The starting design is a helical minibinder of 87 residues, modelled against a DUF302 domain-containing protein from Hyphomicrobiales. All structures and binding effects described here are computed, not measured.

Target sequence: MTYADAANMIIATAWDANPKDAVKLVKDFRDLPANRVRETVYVAKDALGSTFGEALSNMIESIPEERAAFSAPDDAPGHMSVRVIMYGPDPRADVIFVKDGEANTFEFGPMFSRPIDLRRTVEFSQITLGFVGEAIADGFPK

Starting binder: SRRLRRLFRRFAEALAADPELRRKFFEAQFAVSQGQMTWPEFFARNPEFKDIEEFLREYLGDDEYEDNDKVSKVMRRIAVRTIINMN

Here is the predicted structure of the unmutated complex.
């Protein structure tokens, strides 16, 4: 299993797509372009990756290597958290890094989206990304 | 690859701690992603990143160092880890 395969699996599983719709759903989310970052310090909008799928893949690879940043007590200085939020029915996604009350938000999707009142969101965190990343790095249980 | 993981952390921590180097790094990453330059071209012009260049030449080998796609994958790993370590 590659990190890209894992990213696609997380997208499909998080949205609870039936098999009929899963291929299109995964494509629609994974191909979301990096469009903007809201930050307290400069980073490039595509610093995590050019697309949401690439960003997920890169985070799945890297989060296990940075366990200390995510394992500090929640109230300790330097504790990092990552939230990933997928939005529908028009696909968009945010990846939000929070440390010491400061957020850096990497936005994926079209530059403009319609205001739609009936919305769906799905959220997961560094916990899911780290678990999957460790399994790939260490191998799945036999 | 344990040596690689340790050096990635060292470089990411150095970039996270230095706003000026971090800005140059991310500006370069964006320019490379847009096809405006390559990582070897960036390192030739920016000697303050010499330690990372020397690491890349050692780890990838001189032939693969000239392959911008291979270098870009490694530099992306540094970028993501820098973001995780930023204040």

The binder sits mainly on two of its helices. Helix 2 lays F26, E27 and F30 along the target loop running from V41 to G49. Helix 6 sets V80, I83 and I84 against a largely nonpolar patch that includes target L48, F70, F97 and F106. Binder R5, R77 and R81 form salt bridges with target E65, E61 and E66, respectively. Each variant adds binder mutations to the current lead, initially this design.

Does F30→D/R76→P/T82→L make this a better binder?

Result: No, it is predicted to be much worse, and the start remains the lead. Binder R76 hydrogen-bonds to the backbone of target D46 and A47, whereas proline only rests against G49. Binder D30 puts a like charge near target D46, and position 82 makes no steady contact either way. Proline may distort helix 6, but no mutation is tested alone.

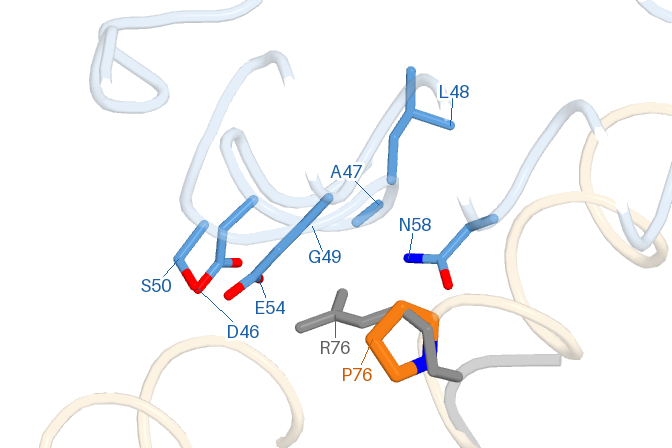
R76→P near target D46, A47 and G49, with the old side chain gray, the new one orange and target residues blue. Each close-up shows one of several predicted models, with close polar atoms joined by dashes; a bond that most other predictions lack is treated as absent in the text.

True or false: V80→T would boost affinity for the target.

Result: True, predicted affinity goes up, and this variant becomes the current lead. Valine in helix 6 touches target L48 and S62; threonine keeps L48 and meets N58 and M59 instead of S62. It is similar in size but carries a hydroxyl, which plausibly suits this partly polar spot.

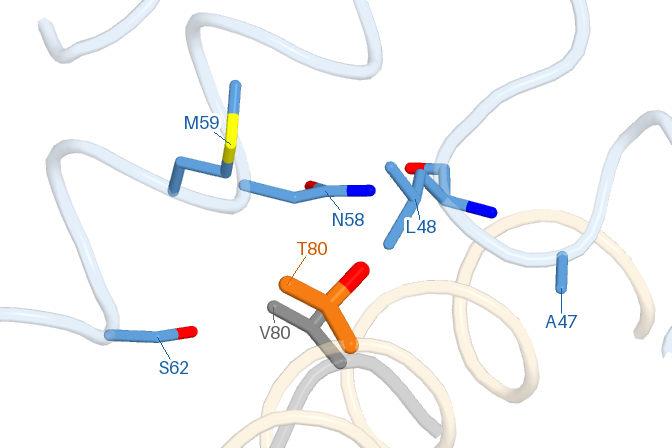
V80→T among target L48, N58, M59 and S62.

R76→A/I84→F: keep or toss, binding-wise?

Result: Keep; predicted binding improves, giving a new lead. Binder I84 touches target E66, F70 and F97. Phenylalanine holds these, adds S62, I63 and M80, and gains a backbone hydrogen bond to K99. Alanine at binder position 76 gives up salt bridges to target D46 and E54. Fuller packing by the ring probably outweighs that loss, though the two effects are not separated.

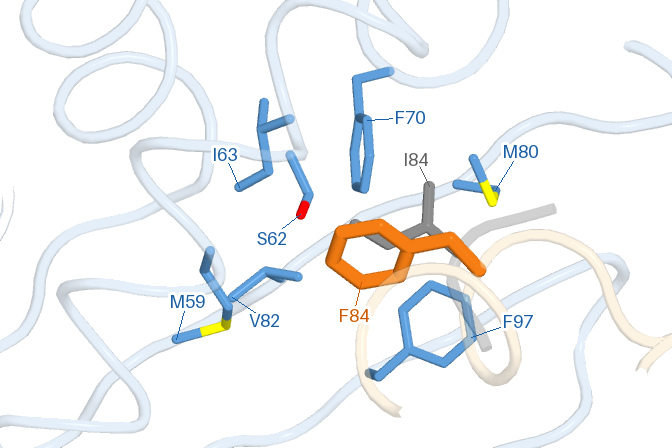
I84→F beside target I63, F70, M80 and F97.

Predict the consequence of F8→M for target engagement.

Result: Probably no change, so the lead stands. Binder F8, in helix 1, has no steady target contact, and methionine only grazes target E61. Exchanging nonpolar residues at this margin seems to matter little.

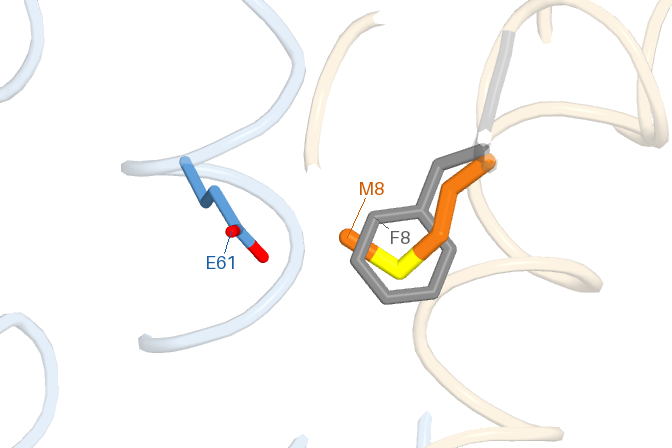
F8→M near target E61.

Were the binder to carry S72→E/F84→A, how would it fare against the current lead?

Result: Likely far worse, so neither mutation is kept. Of the many target residues around binder F84, alanine reaches only F97, and the backbone bond to K99 disappears. Binder S72 brushes target E54, while glutamate finds no steady partner. The emptied pocket is the likelier cause, although charge repulsion could contribute.

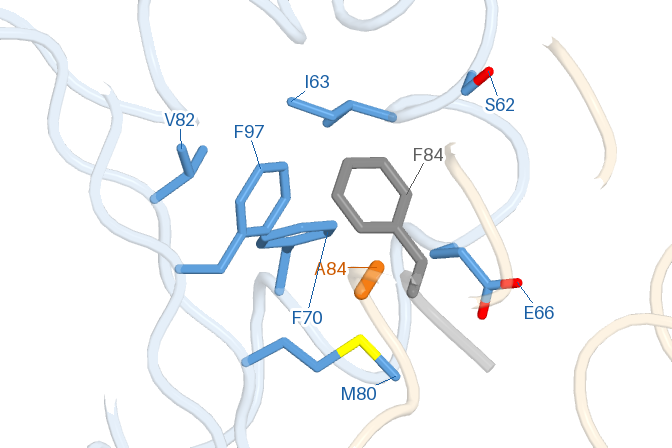
F84→A facing target I63, F70, M80 and F97.

Sort S33→M/A79→V into one of three bins: stronger binder, weaker binder or no change.

Result: Much weaker in the prediction; the lead holds. Binder S33 scarcely meets target D46, whereas methionine lies against A44, K45 and D46. Binder position 79 touches target A47 before and after. The binder shifts, and its Q29 loses a hydrogen bond to the target D46 backbone, suggesting that extra bulk at one or both sites crowds the loop.

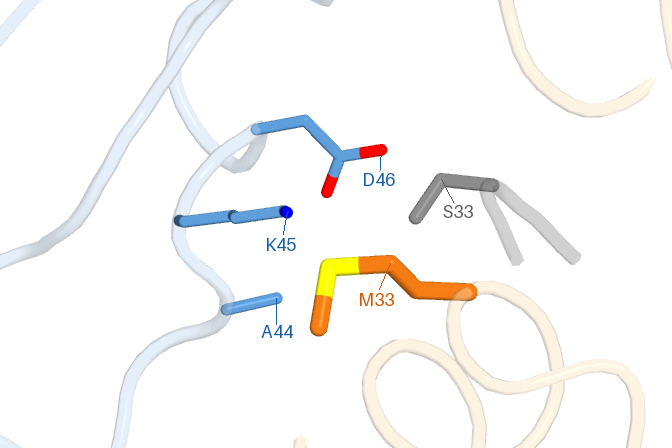
S33→M alongside target A44, K45 and D46.

Does K73→N/R77→Y/F84→A improve this binder?

Result: No, it is predicted to be far worse and is dropped. The model cannot place it reliably, so its contacts are unknown. In the lead, binder K73 only skims target E54, but R77 pairs with E61 and F84 fills the nonpolar pocket. Removing that charge and that ring together may be too much.

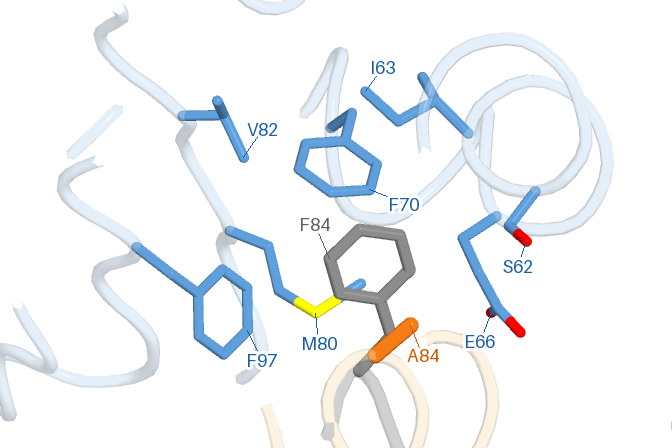
F84→A near target I63, F70 and F97, with the variant overlaid on the earlier design's pose.

True or false: Q29→S/F30→L/R81→F would raise affinity.

Result: False; predicted affinity falls sharply, and the lead is unchanged. No dependable binding position emerges. In the lead, binder Q29 hydrogen-bonds to the target D46 backbone, F30 leans on K45, and R81 forms salt bridges with E61 and E65. Serine has less reach than glutamine and phenylalanine cannot pair with acids, so either could be costly.

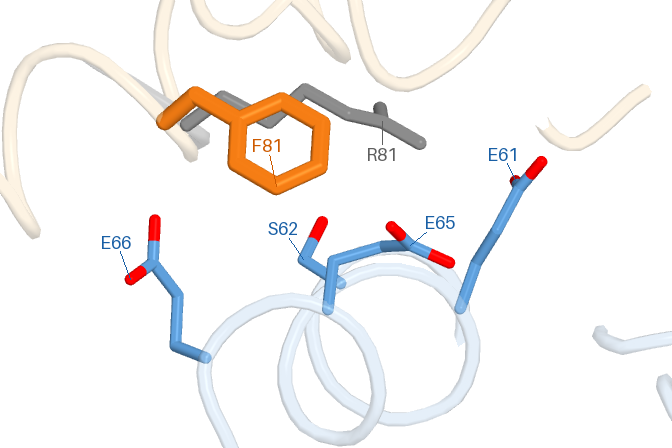
R81→F near target E61, S62, E65 and E66.

R5→Y/Q29→V/R77→E: keep or toss for binding?

Result: Toss; predicted binding worsens greatly. Again the placement is uncertain. Binder R5 makes only slight contact with target E65 in the lead. Valine cannot supply the side-chain hydrogen bond of binder Q29, and E77 would face target E61 with a like charge. Both are plausible causes.

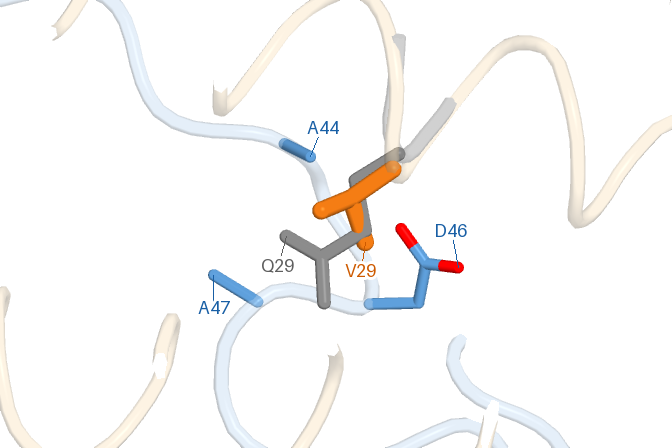
Q29→V by target A44, D46 and A47, with the variant overlaid on the earlier design's pose.

Predict what R9→E/M86→L does to target engagement.

Result: Probably much weaker engagement, so the lead stays. Binder R9 forms a salt bridge with target E66, which glutamate cannot do. In the binder's tail, M86 touches target V43 and makes a backbone hydrogen bond to K99; leucine touches V41 instead. Binder Q29 also loses its hold on the target loop. Reversing a charge beside an acidic helix may explain part of the decline.

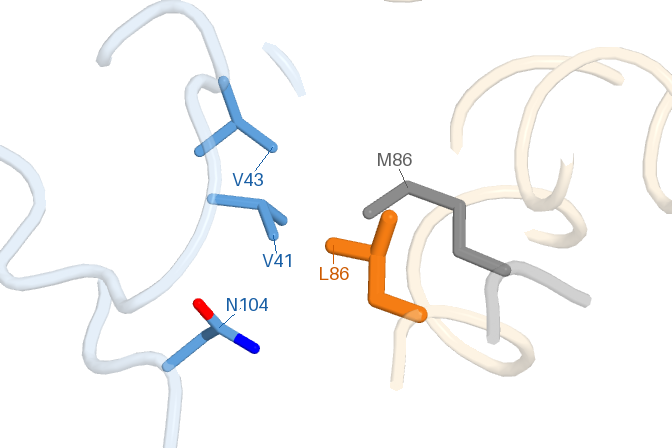
M86→L near target V41, V43 and N104.

Were the binder to carry V71→T, how would it compare with the current lead?

Result: Likely worse, and it is not kept. Neither residue at this helix 6 position steadily touches the target, so contacts do not explain the result. A polar side chain might disturb the binder's own packing.

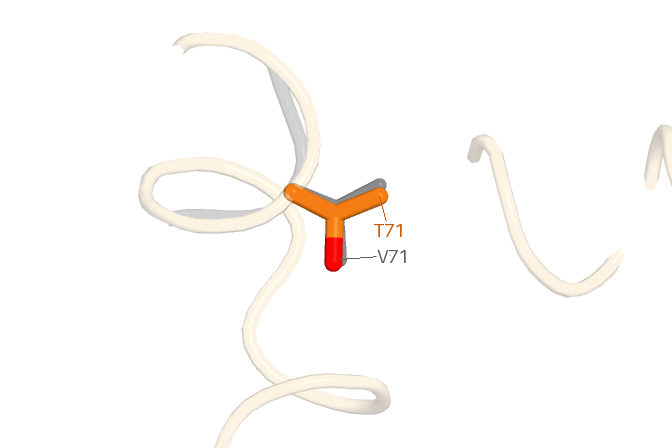
V71→T, with no target residue close enough to draw.

Sort S72→R/R77→M: stronger binder, weaker binder or no change?

Result: A much weaker binder by prediction, leaving the lead in place. Binder R72 gains a salt bridge to target E54, which serine only brushed, and a hydrogen bond to S50. However, M77 loses the salt bridge to target E61, and binder T80 loses its hydrogen bond to the target L48 backbone. The new polar contacts apparently cannot replace the old ones.

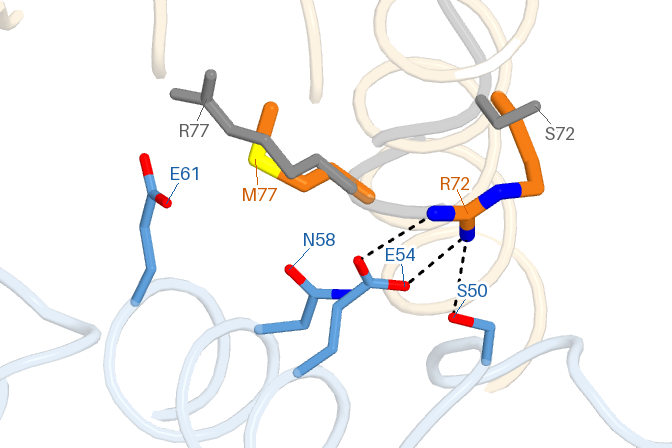
S72→R/R77→M near target S50, E54, N58 and E61.

Does E13→I/F30→D/Y65→F make this a better binder?

Result: Yes, it is predicted to, and it becomes the current lead. Binder positions 13 and 65 have no steady target contact before or after. Binder F30 rests on target K45; aspartate instead touches A44 and hydrogen-bonds to Y42 and the K45 backbone, despite the like charge of nearby D46. Those bonds may drive the gain, but the other two mutations could act through the binder's fold. F30→D also appears in the much weaker first variant, so its effect alone is unresolved.

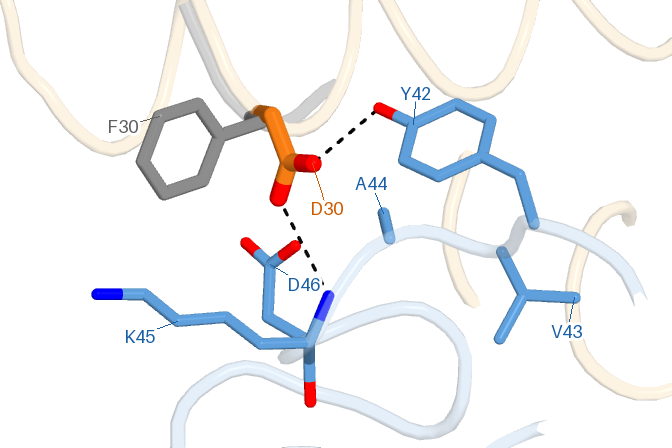
F30→D against target Y42, A44, K45 and D46.

True or false: R9→W/R77→Y would increase affinity.

Result: False; predicted affinity drops steeply, and both mutations are discarded. The model finds no trustworthy placement. In the lead, binder R9 and R77 pair with target E66 and E61. Uncharged aromatic rings probably suit this acidic surface poorly.

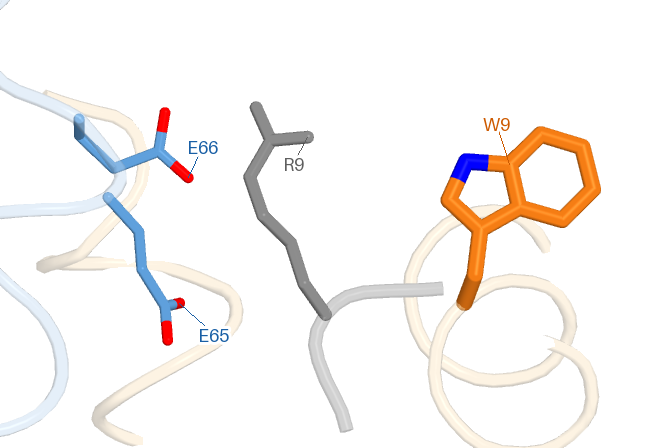
R9→W near target E65 and E66, with the variant overlaid on the earlier design's pose.

R77→K: keep or toss, as far as binding goes?

Result: Either. Predicted binding is about the same, and the lead retains arginine. Lysine preserves the salt bridge to target E61, though a few neighbouring contacts fade. This suggests that positive charge matters more here than the exact side chain.

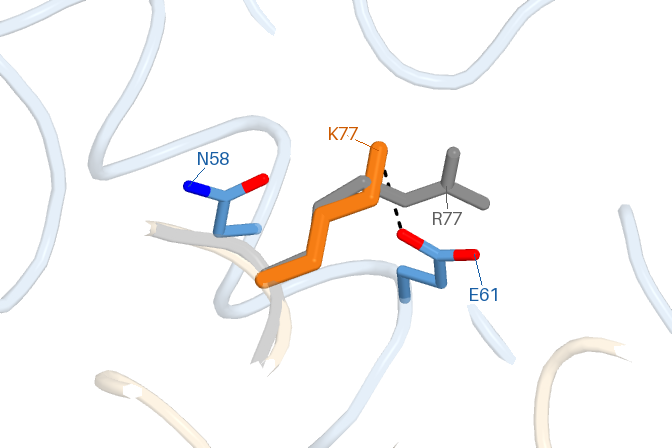
R77→K beside target N58 and E61.

Predict the effect of Q36→E on target engagement.

Result: Probably no change, and the lead stands. This binder loop position makes no steady target contact with either residue, which may be why the added charge is tolerated.

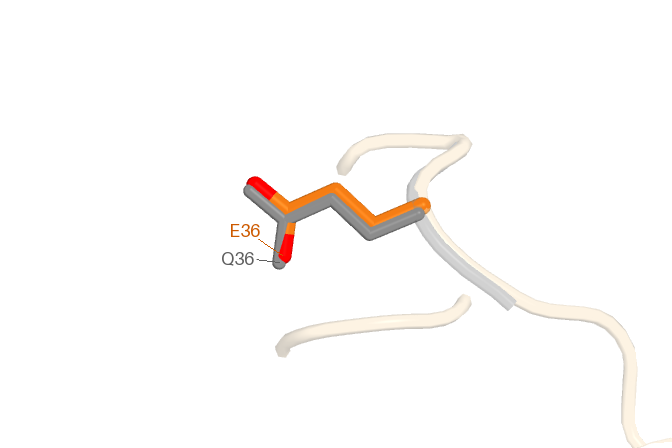
Q36→E, with no target residue near enough to show.

Were the binder to carry N87→H, how would it fare relative to the current lead?

Result: Likely on par, so it is not adopted. The binder's last residue only grazes target K99 as asparagine and has no steady contact as histidine, so there seems little to lose.

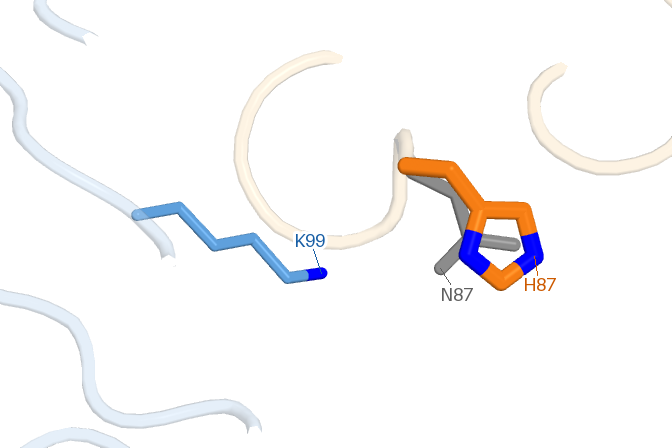
N87→H near target K99.

The best design overall carries E13→I/F30→D/Y65→F/R76→A/V80→T/I84→F. It is predicted to bind far better than the start, with a confidently modelled interface.

Final binder: SRRLRRLFRRFAIALAADPELRRKFFEAQDAVSQGQMTWPEFFARNPEFKDIEEFLREYLGDDEFEDNDKVSKVMARIATRTIFNMN

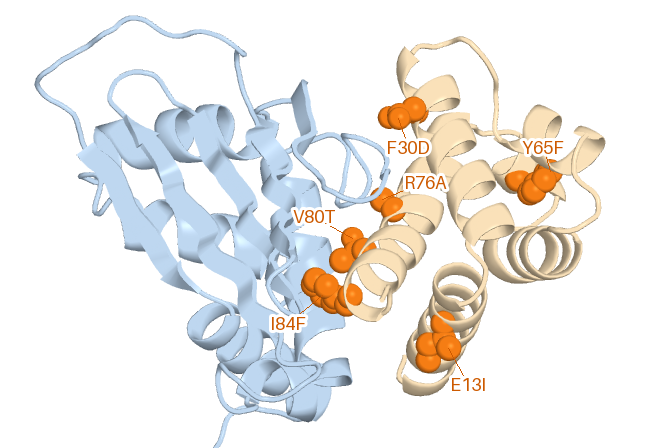
The whole final complex, with the target pale blue, the binder pale orange and side chains that differ from the start as orange spheres.

For this target, the predictions favor a nonpolar anchor flanked by polar contacts. The anchor is a large aromatic at binder position 84, filling the pocket of target I63, F70, M80 and F97, with binder I83 and M86 packing nearby. Threonine suits binder position 80, where it can hydrogen-bond to the target L48 backbone. Along the target loop, the favored design packs F26 and offers hydrogen bonds from Q29 and D30. Facing target E61, E65 and E66, the predictions favor positive charges at binder positions 9, 77 and 81, with lysine acceptable at 77.

They disfavor threonine at binder position 71. Less certainly, because these mutations come in combinations, they argue against shrinking residue 84, removing those positive charges, putting proline in helix 6, or adding bulk at positions 33 and 79.